Interviewer: What is the target, and where does the binder sit?

Designer: It is a SPOR domain-containing protein, possibly just one domain of it. The site covers a strand, the loop after it and a neighbouring, largely nonpolar surface. All structures and outcomes here are computed predictions, not measurements.

Interviewer: The target sequence is: MLITNRKGADMVDFNDLYVKADLAGVKAGNDALPTPMVVGSPTTPLGDDIDPKKPMYFVNDGVCGFAWVNIKPARGKFITWLKSMGIGRKDSYYGGYTIWVSGFGQSYERKNAYANAFAKVLNDNGIKAYAMGRLD

The starting minibinder, our first reference, is: QRRRRRNFIVRMRDPDRDVTGRVIDDDGNLHAEIIDADVPLDDRDRRRIRARLRSAVRFVLRLIR

Here is the predicted structure of the unmutated complex.
């Protein structure tokens, strides 16, 4: 990997950095193995068994939720570049700069995997970033 | 217009542990309880698992209104 050095190469390096982070995120999200869940009704009011004669619901992509990458501080050349590309937004509520994970449907575990891998690439390149999220 | 109180049983593998939980929907207030797990769970695991149990039932409630 070639990184044009120091202070003069930031704009070129930022596109390559973003693409690398996004590709790592996509791979991680696709490779994730969400925990499937089965929801049913009990056979008796206090029972622990699922009644097979009543509807059962399969939550195959795991829990639903949201994830994002938070970059702090919300300033600097990479943030300026993100804004120029229309990527992300300042987070006035939590602070920092947020890149929302829009892929993977409603699967929190896949979104979280994307965010962690994306953030890891940023951190490996000197940009302090964190995967964040919440369940639905 | 009845006061809705429904019980759900949720089963999941998390991550290598079989967990069974109960979620009581008391008029939209979800209360989660871990009924059975095949290994001991610490407080952090219990909190995380209860959140997952509630999330699963919340998803189902949106399907059935």
């Amino acid at each position: 990997m070639l990184i044009t050095n120091r202070k003069g190469a930031d704009m070129v390096d930022f596109n390559d950095l973003y693409v690398k982070a996004d590709l790592a995120g996509v791979k991680a999200g696709n490779d994730a193995l969400p925990t499937p869940m089965v929801v049913g009704s009990p056979t008796t009011p206090l029972g622990d068994d699922i009644d097979p004669k009543k509807p059962m619901y399969f939550v195959n992509d795991g829990v639903c939720g949201f994830a994002w990458v938070n970059i702090k501080p919300a300033r600097g050349k990479f943030i300026t570049w993100l804004k120029s590309m229309g990527i992300g937004r300042k987070d006035s509520y939590y602070g920092g700069y947020t890149i929302w994970v829009s892929g993977f449907g409603q699967s929190y575990e896949r979104k979280n995997a994307y965010a962690n891998a994306f953030a890891k690439v940023l951190n490996d390149n000197g940009i302090k970033a964190y995967a964040m999220g919440r369940l639905d | 217009q009845r006061r809705r109180r429904r019980n759900f049983i949720v089963r999941m593998r998390d991550p290598d542990r079989d967990v069974t939980g109960r979620v009581i929907d008391d008029d939209g207030n979800l209360h989660a309880e871990i009924i059975d797990a095949d290994v001991p769970l610490d407080d952090r695991d219990r909190r995380r698992i209860r959140a997952r149990l509630r999330s699963a039932v919340r998803f189902v409630l949106r399907l059935i209104r």

How do they meet?

Designer: The binder's first strand pairs with the target's strand at V38 and G40. Binder arginines reach the target's acidic D48 and D49, while the binder's helix lies over target M37, V39, Y57, V59 and V63.

Interviewer: What happens with the binder mutations R11N, F59S and V60W?

Designer: Predicted affinity falls sharply, and no reliable pose emerges. In the reference, R11 on the first strand forms a salt bridge with target D49, which neutral asparagine cannot. On the helix, F59 touches target V59 and C64, and V60 touches target V39 and Y57. Lost charge, lost packing or crowding could each be responsible.

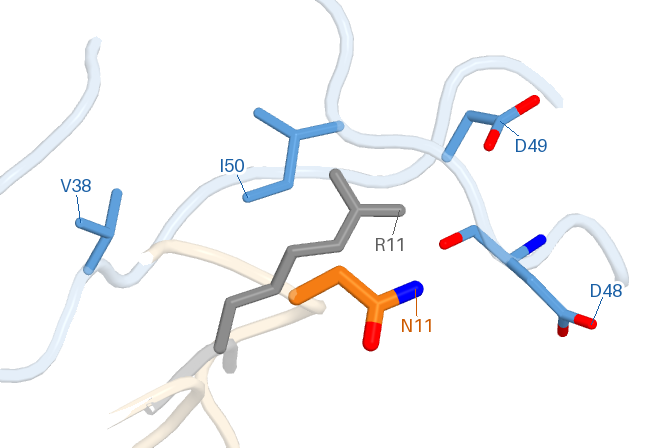
R11N overlaid on the earlier pose near target V38, D48 and D49, with the old side chain gray, the new orange and target residues blue. Only one of the repeated predictions is pictured each time, with dashes for its possible hydrogen bonds; only those that persist from model to model count as bonds in the text.

Interviewer: And I35N, R52Y, A56D and R62K?

Designer: This variant is predicted to destabilize the complex severely, leaving its placement uncertain. I35, on the third strand, rested against target D48, while helix residues R52 and R62 paired with target E109 and D136. A56D puts a charge where alanine met target M37, a plausible cost that is not isolated here.

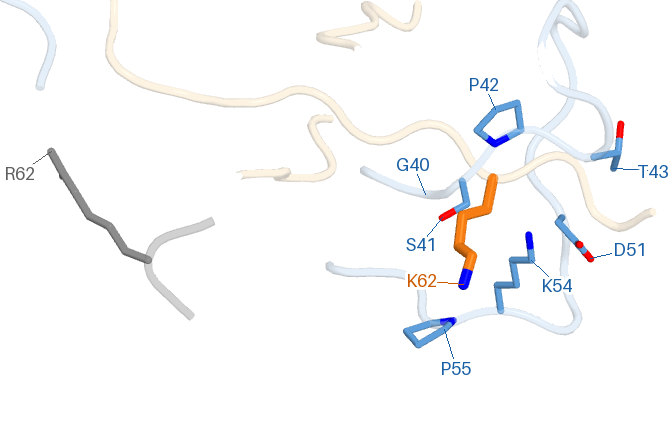
R62K overlaid on the earlier pose, with target G40, S41, P42 and D51.

Interviewer: What about N7E alone?

Designer: Predicted binding is essentially unchanged, so the reference stays. This first-strand residue still touches target P42, but its hydrogen bond moves from the backbone of target P45 to that of L46, which it also packs against. The position seems to accept either polar side chain.

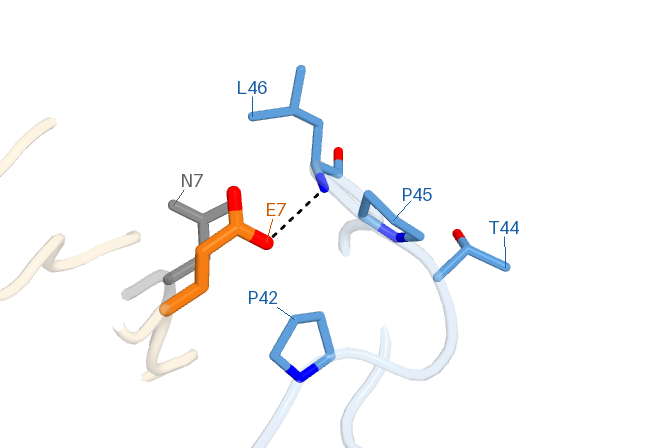
N7E with target P42, P45 and L46.

Interviewer: How does R22K fare?

Designer: The modelled interaction gets far weaker, with no dependable pose. From the second strand, R22 hydrogen-bonds to the backbone of target L46 and G47 and pairs with D48. Lysine keeps the charge, so the loop probably needs arginine's broad guanidinium group, which can donate hydrogen bonds in several directions.

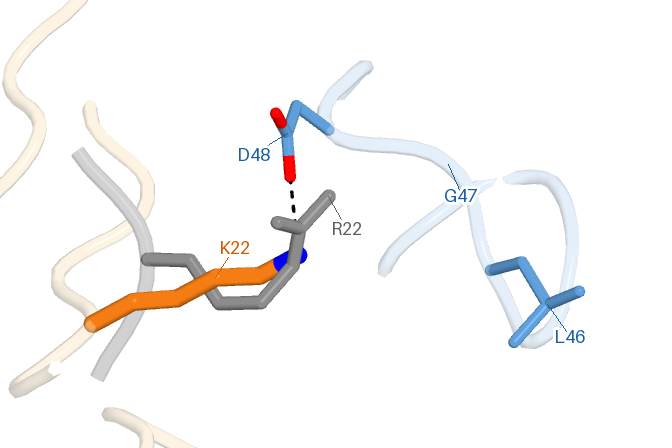
R22K with target L46, G47 and D48.

Interviewer: And I9A?

Designer: It is predicted to impair binding greatly, and the binder cannot be placed with confidence. I9 pairs backbone to backbone with target G40 and nestles against P42, D48 and I50. Alanine can make the same backbone bond, so the likely loss is side-chain packing.

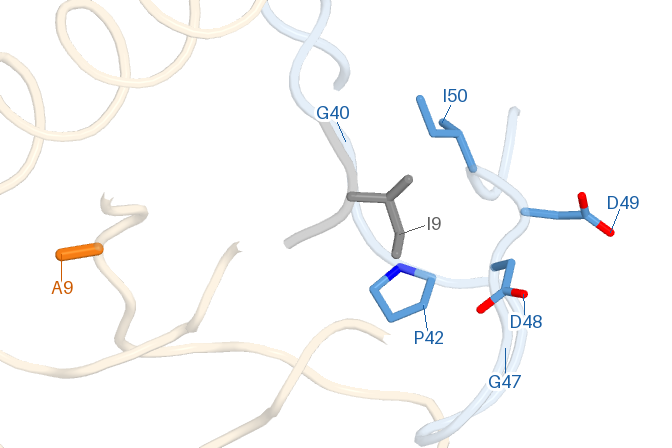
I9A overlaid on the earlier pose, with target G40, P42, D48 and I50.

Interviewer: What do I9G, I35V, R62L and L63M do?

Designer: Together they underperform badly in silico, without a trustworthy pose. Glycine removes even more than I9A did and is a poor strand former, which may be explanation enough. However, R62L also gives up the salt bridge to target D136. The trimmed I35 and the change at L63, which grazed target Y57, cannot be judged separately.

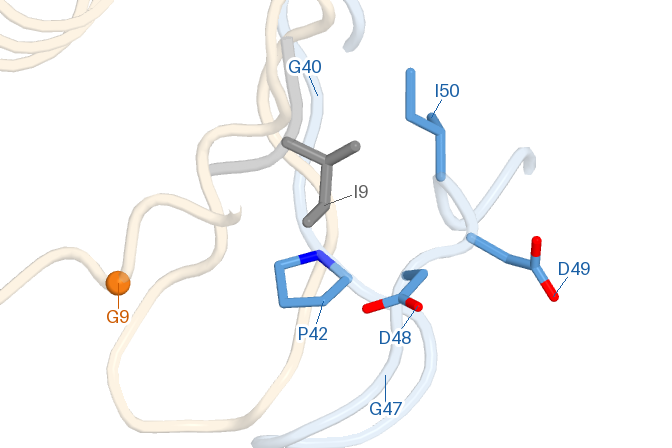
I9G overlaid on the earlier pose, with target G40, P42, D48 and I50.

Interviewer: What about R52L, R54E and F59W, all on the helix?

Designer: These are predicted to stabilize the complex, and the variant becomes the reference. L52 gives up arginine's salt bridge with target E109 and its contact with V63, and packs against M37 and E109. W59 keeps target V59 but loses C64, and position 54 has no lasting contact either way. Binder V10 now reaches target M37, and binder R13 trades a bond to T35 for backbone pairing with P36. Better nonpolar cover of M37 may help, though no mutation can take sole credit.

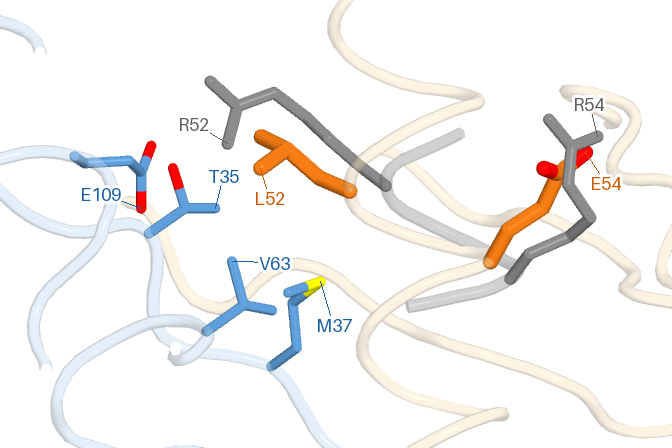
R52L and R54E with target T35, M37, V63 and E109.

Interviewer: And M12A on that background?

Designer: Predicted affinity rises, so M12A is carried forward. Methionine touched target T35 and M37, whereas alanine touches only M37, and binder R62 loses its salt bridge with D136. The contacts do not explain the gain. Perhaps a smaller side chain lets the paired strands settle more comfortably.

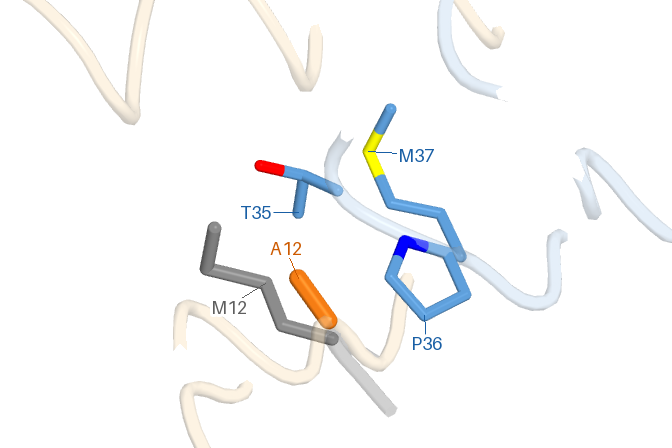
M12A with target T35, P36 and M37.

Interviewer: How about N7V, R11W, R22V and I64V?

Designer: The modelled interaction weakens drastically, and no convincing pose remains. Nonpolar side chains replace N7, R11 and R22, which all hydrogen-bonded to the target's loop, and the salt bridges to D48 and D49 become impossible. That seems a likelier cause than shortening binder I64 beside target Y57.

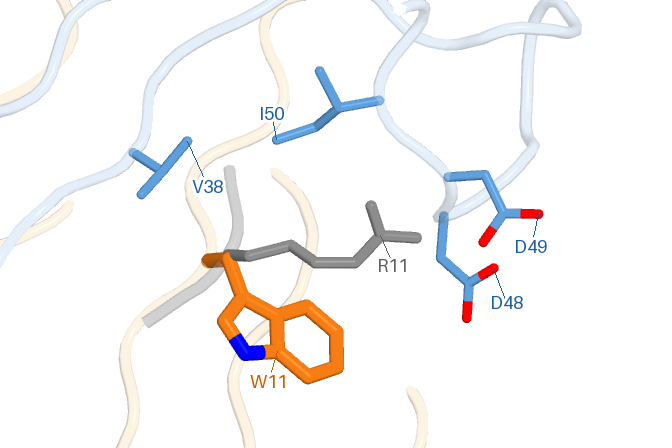
R11W with target V38, D48, D49 and I50.

Interviewer: What of N7F, R13Y and R22Y?

Designer: This set is predicted to impair binding severely, with the pose left unresolved. N7 bonded to target P45 and R13 paired with target P36, but R22Y is my main suspect. Even lysine could not stand in there, and tyrosine lacks both the charge and the guanidinium. The result says little about the other aromatics.

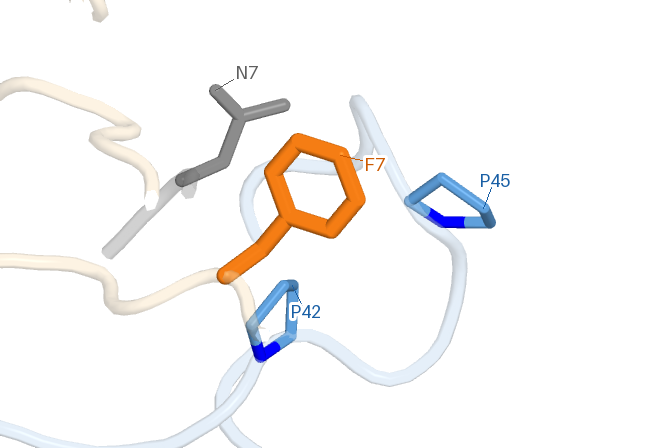
N7F with target P42 and P45.

Interviewer: And R11A, R13K and S55K?

Designer: Predicted affinity drops steeply, and the binder finds no clear position. Alanine cannot reproduce R11's bonds to target D48 and D49. S55K puts a long, charged side chain where the helix meets target V63 and L135. Either could hurt, while lysine at 13 could in principle keep the backbone pairing.

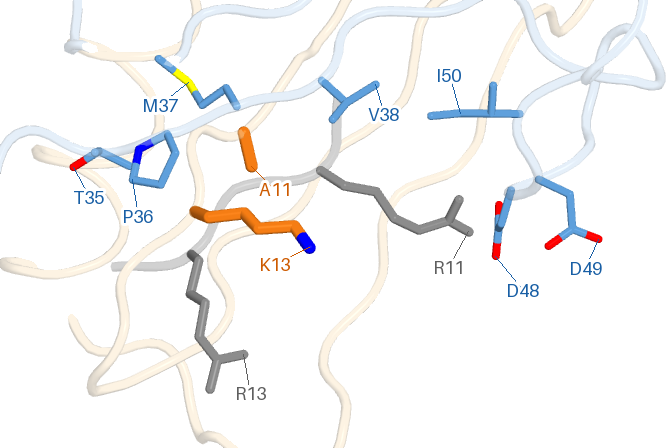
R11A and R13K overlaid on the earlier pose, with target P36, V38, D48 and D49.

Interviewer: What comes of I9Y, V10I and A12D?

Designer: The complex is predicted to be strongly destabilized, with no credible pose. All of these sit on the pairing strand. Tyrosine may be too large for I9's niche by target P42 and I50, aspartate brings a charge beside target M37, and isoleucine adds bulk against target M37 and V39. Their effects cannot be separated.

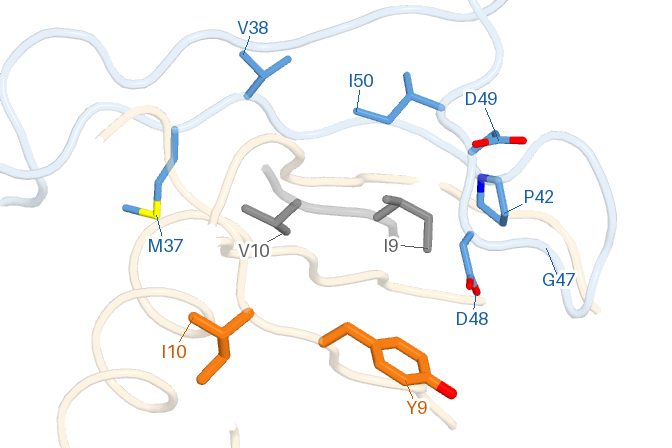
I9Y and V10I overlaid on the earlier pose, with target M37, V38, P42 and I50.

Interviewer: What about binder R13F, V39S, L53M and S55A?

Designer: This variant outperforms the reference in silico and replaces it. F13 keeps the backbone pairing with target P36 and adds packing on P36 and V38, nonpolar partners that suit a ring. A55 touches target V63 and L135 as serine did, and binder R62 gains a hydrogen bond to the backbone of D136. Binder loop position 39 still has no stable contact, and position 53 still just brushes target M37. F13 is a plausible contributor, but it is not tested alone.

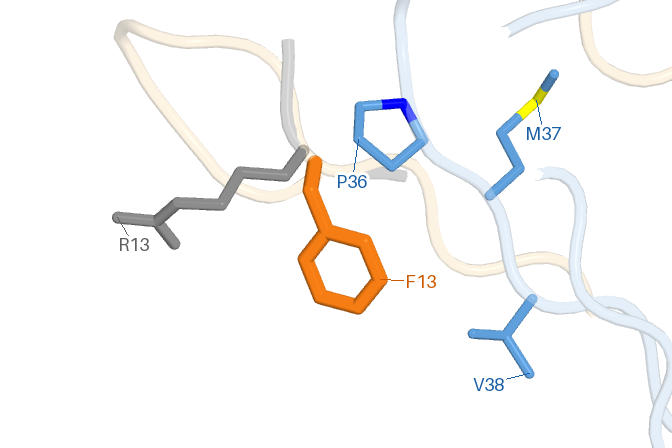
R13F with target P36, M37 and V38.

Interviewer: And R11I by itself?

Designer: The modelled interaction becomes much weaker, and the pose is no longer reliable. Isoleucine suits strands and could keep the backbone pairing with target V38. That points to arginine's side chain as what matters, with its salt bridge to target D49 and hydrogen bond to the backbone of D48.

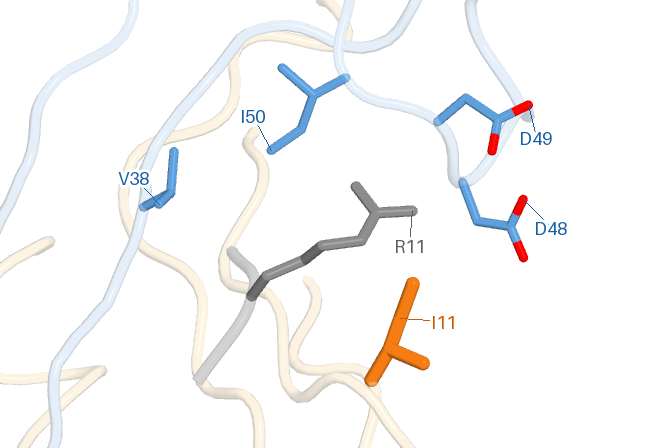
R11I with target V38, D48, D49 and I50.

Interviewer: How do R22H, L52K and R58E fare?

Designer: They underperform by a wide margin in silico, with no secure pose. Histidine probably cannot match R22's reach to the backbone of target L46 and G47. L52K returns a charge to the spot beside target M37, and R58E places an acid near target D136, which R58 only skimmed. Any of these could contribute.

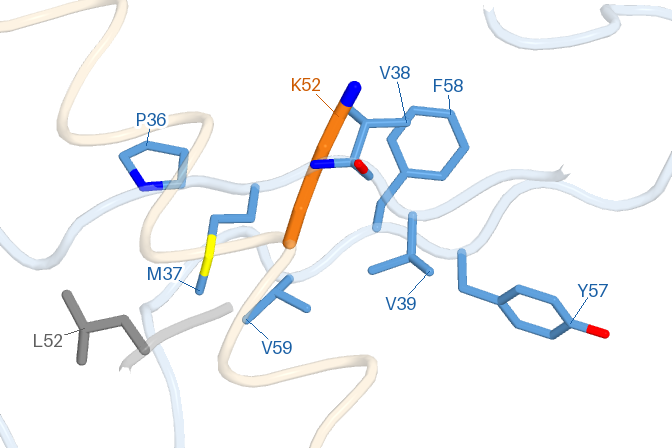
L52K overlaid on the earlier pose, with target M37, V39, Y57 and V59.

Interviewer: And R11Q, L52V, V60F and R62N?

Designer: They are predicted to impair binding heavily, and the placement is again doubtful. Neutral amides cannot keep the salt bridges from R11 to target D49 or from R62 to target D136. Valine shortens the side chain facing target M37, and phenylalanine may crowd target V39 and Y57. The R11 loss alone might suffice, judging by R11I.

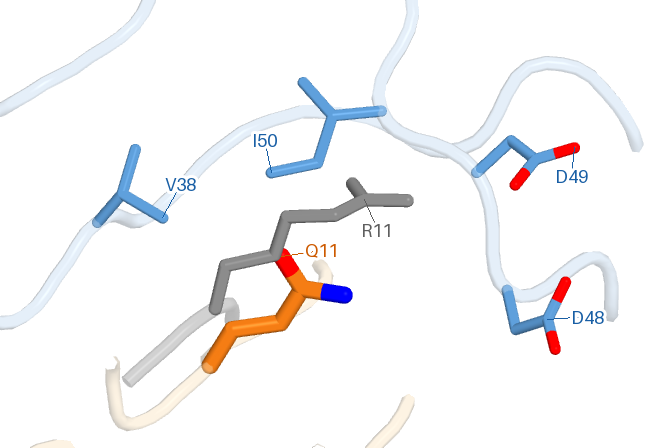
R11Q with target V38, D48, D49 and I50.

Interviewer: Which design comes out best overall?

Designer: The one carrying M12A, R13F, V39S, R52L, L53M, R54E, S55A and F59W. Its predicted binding is far better than the start's, and its modelled interface is confident.

Its sequence is: QRRRRRNFIVRAFDPDRDVTGRVIDDDGNLHAEIIDADSPLDDRDRRRIRALMEAAVRWVLRLIR

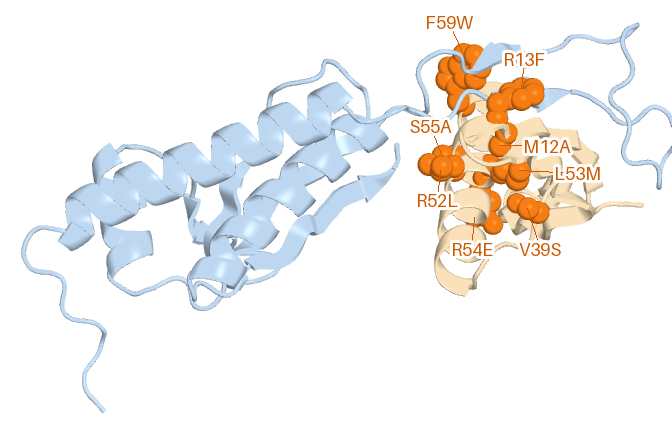
The final complex, with the target pale blue, the binder pale orange and side chains that differ from the start as orange spheres.

Interviewer: So what does this target want from a binder?

Designer: The predictions favor a strand paired with target P36, V38 and G40, with isoleucine at binder position 9 filling the niche by target P42 and I50. They favor arginine at binder 11 for target D48 and D49, and at binder 22 for the backbone of target L46 and G47. Each of these positions has a single substitution that sharply lowers predicted affinity.

Alanine is preferred to methionine at binder 12. On evidence from combined mutations only, nonpolar side chains suit the rest: binder F13 on target P36 and V38, L52 by M37, A55 by V63 and L135, and W59 on V59.

The predictions argue against shrinking binder I9 or replacing R11 or R22, even with lysine at 22. More tentatively, they disfavor acids at binder 12 and 56, beside target M37, and large aromatics at binder 9 and 60.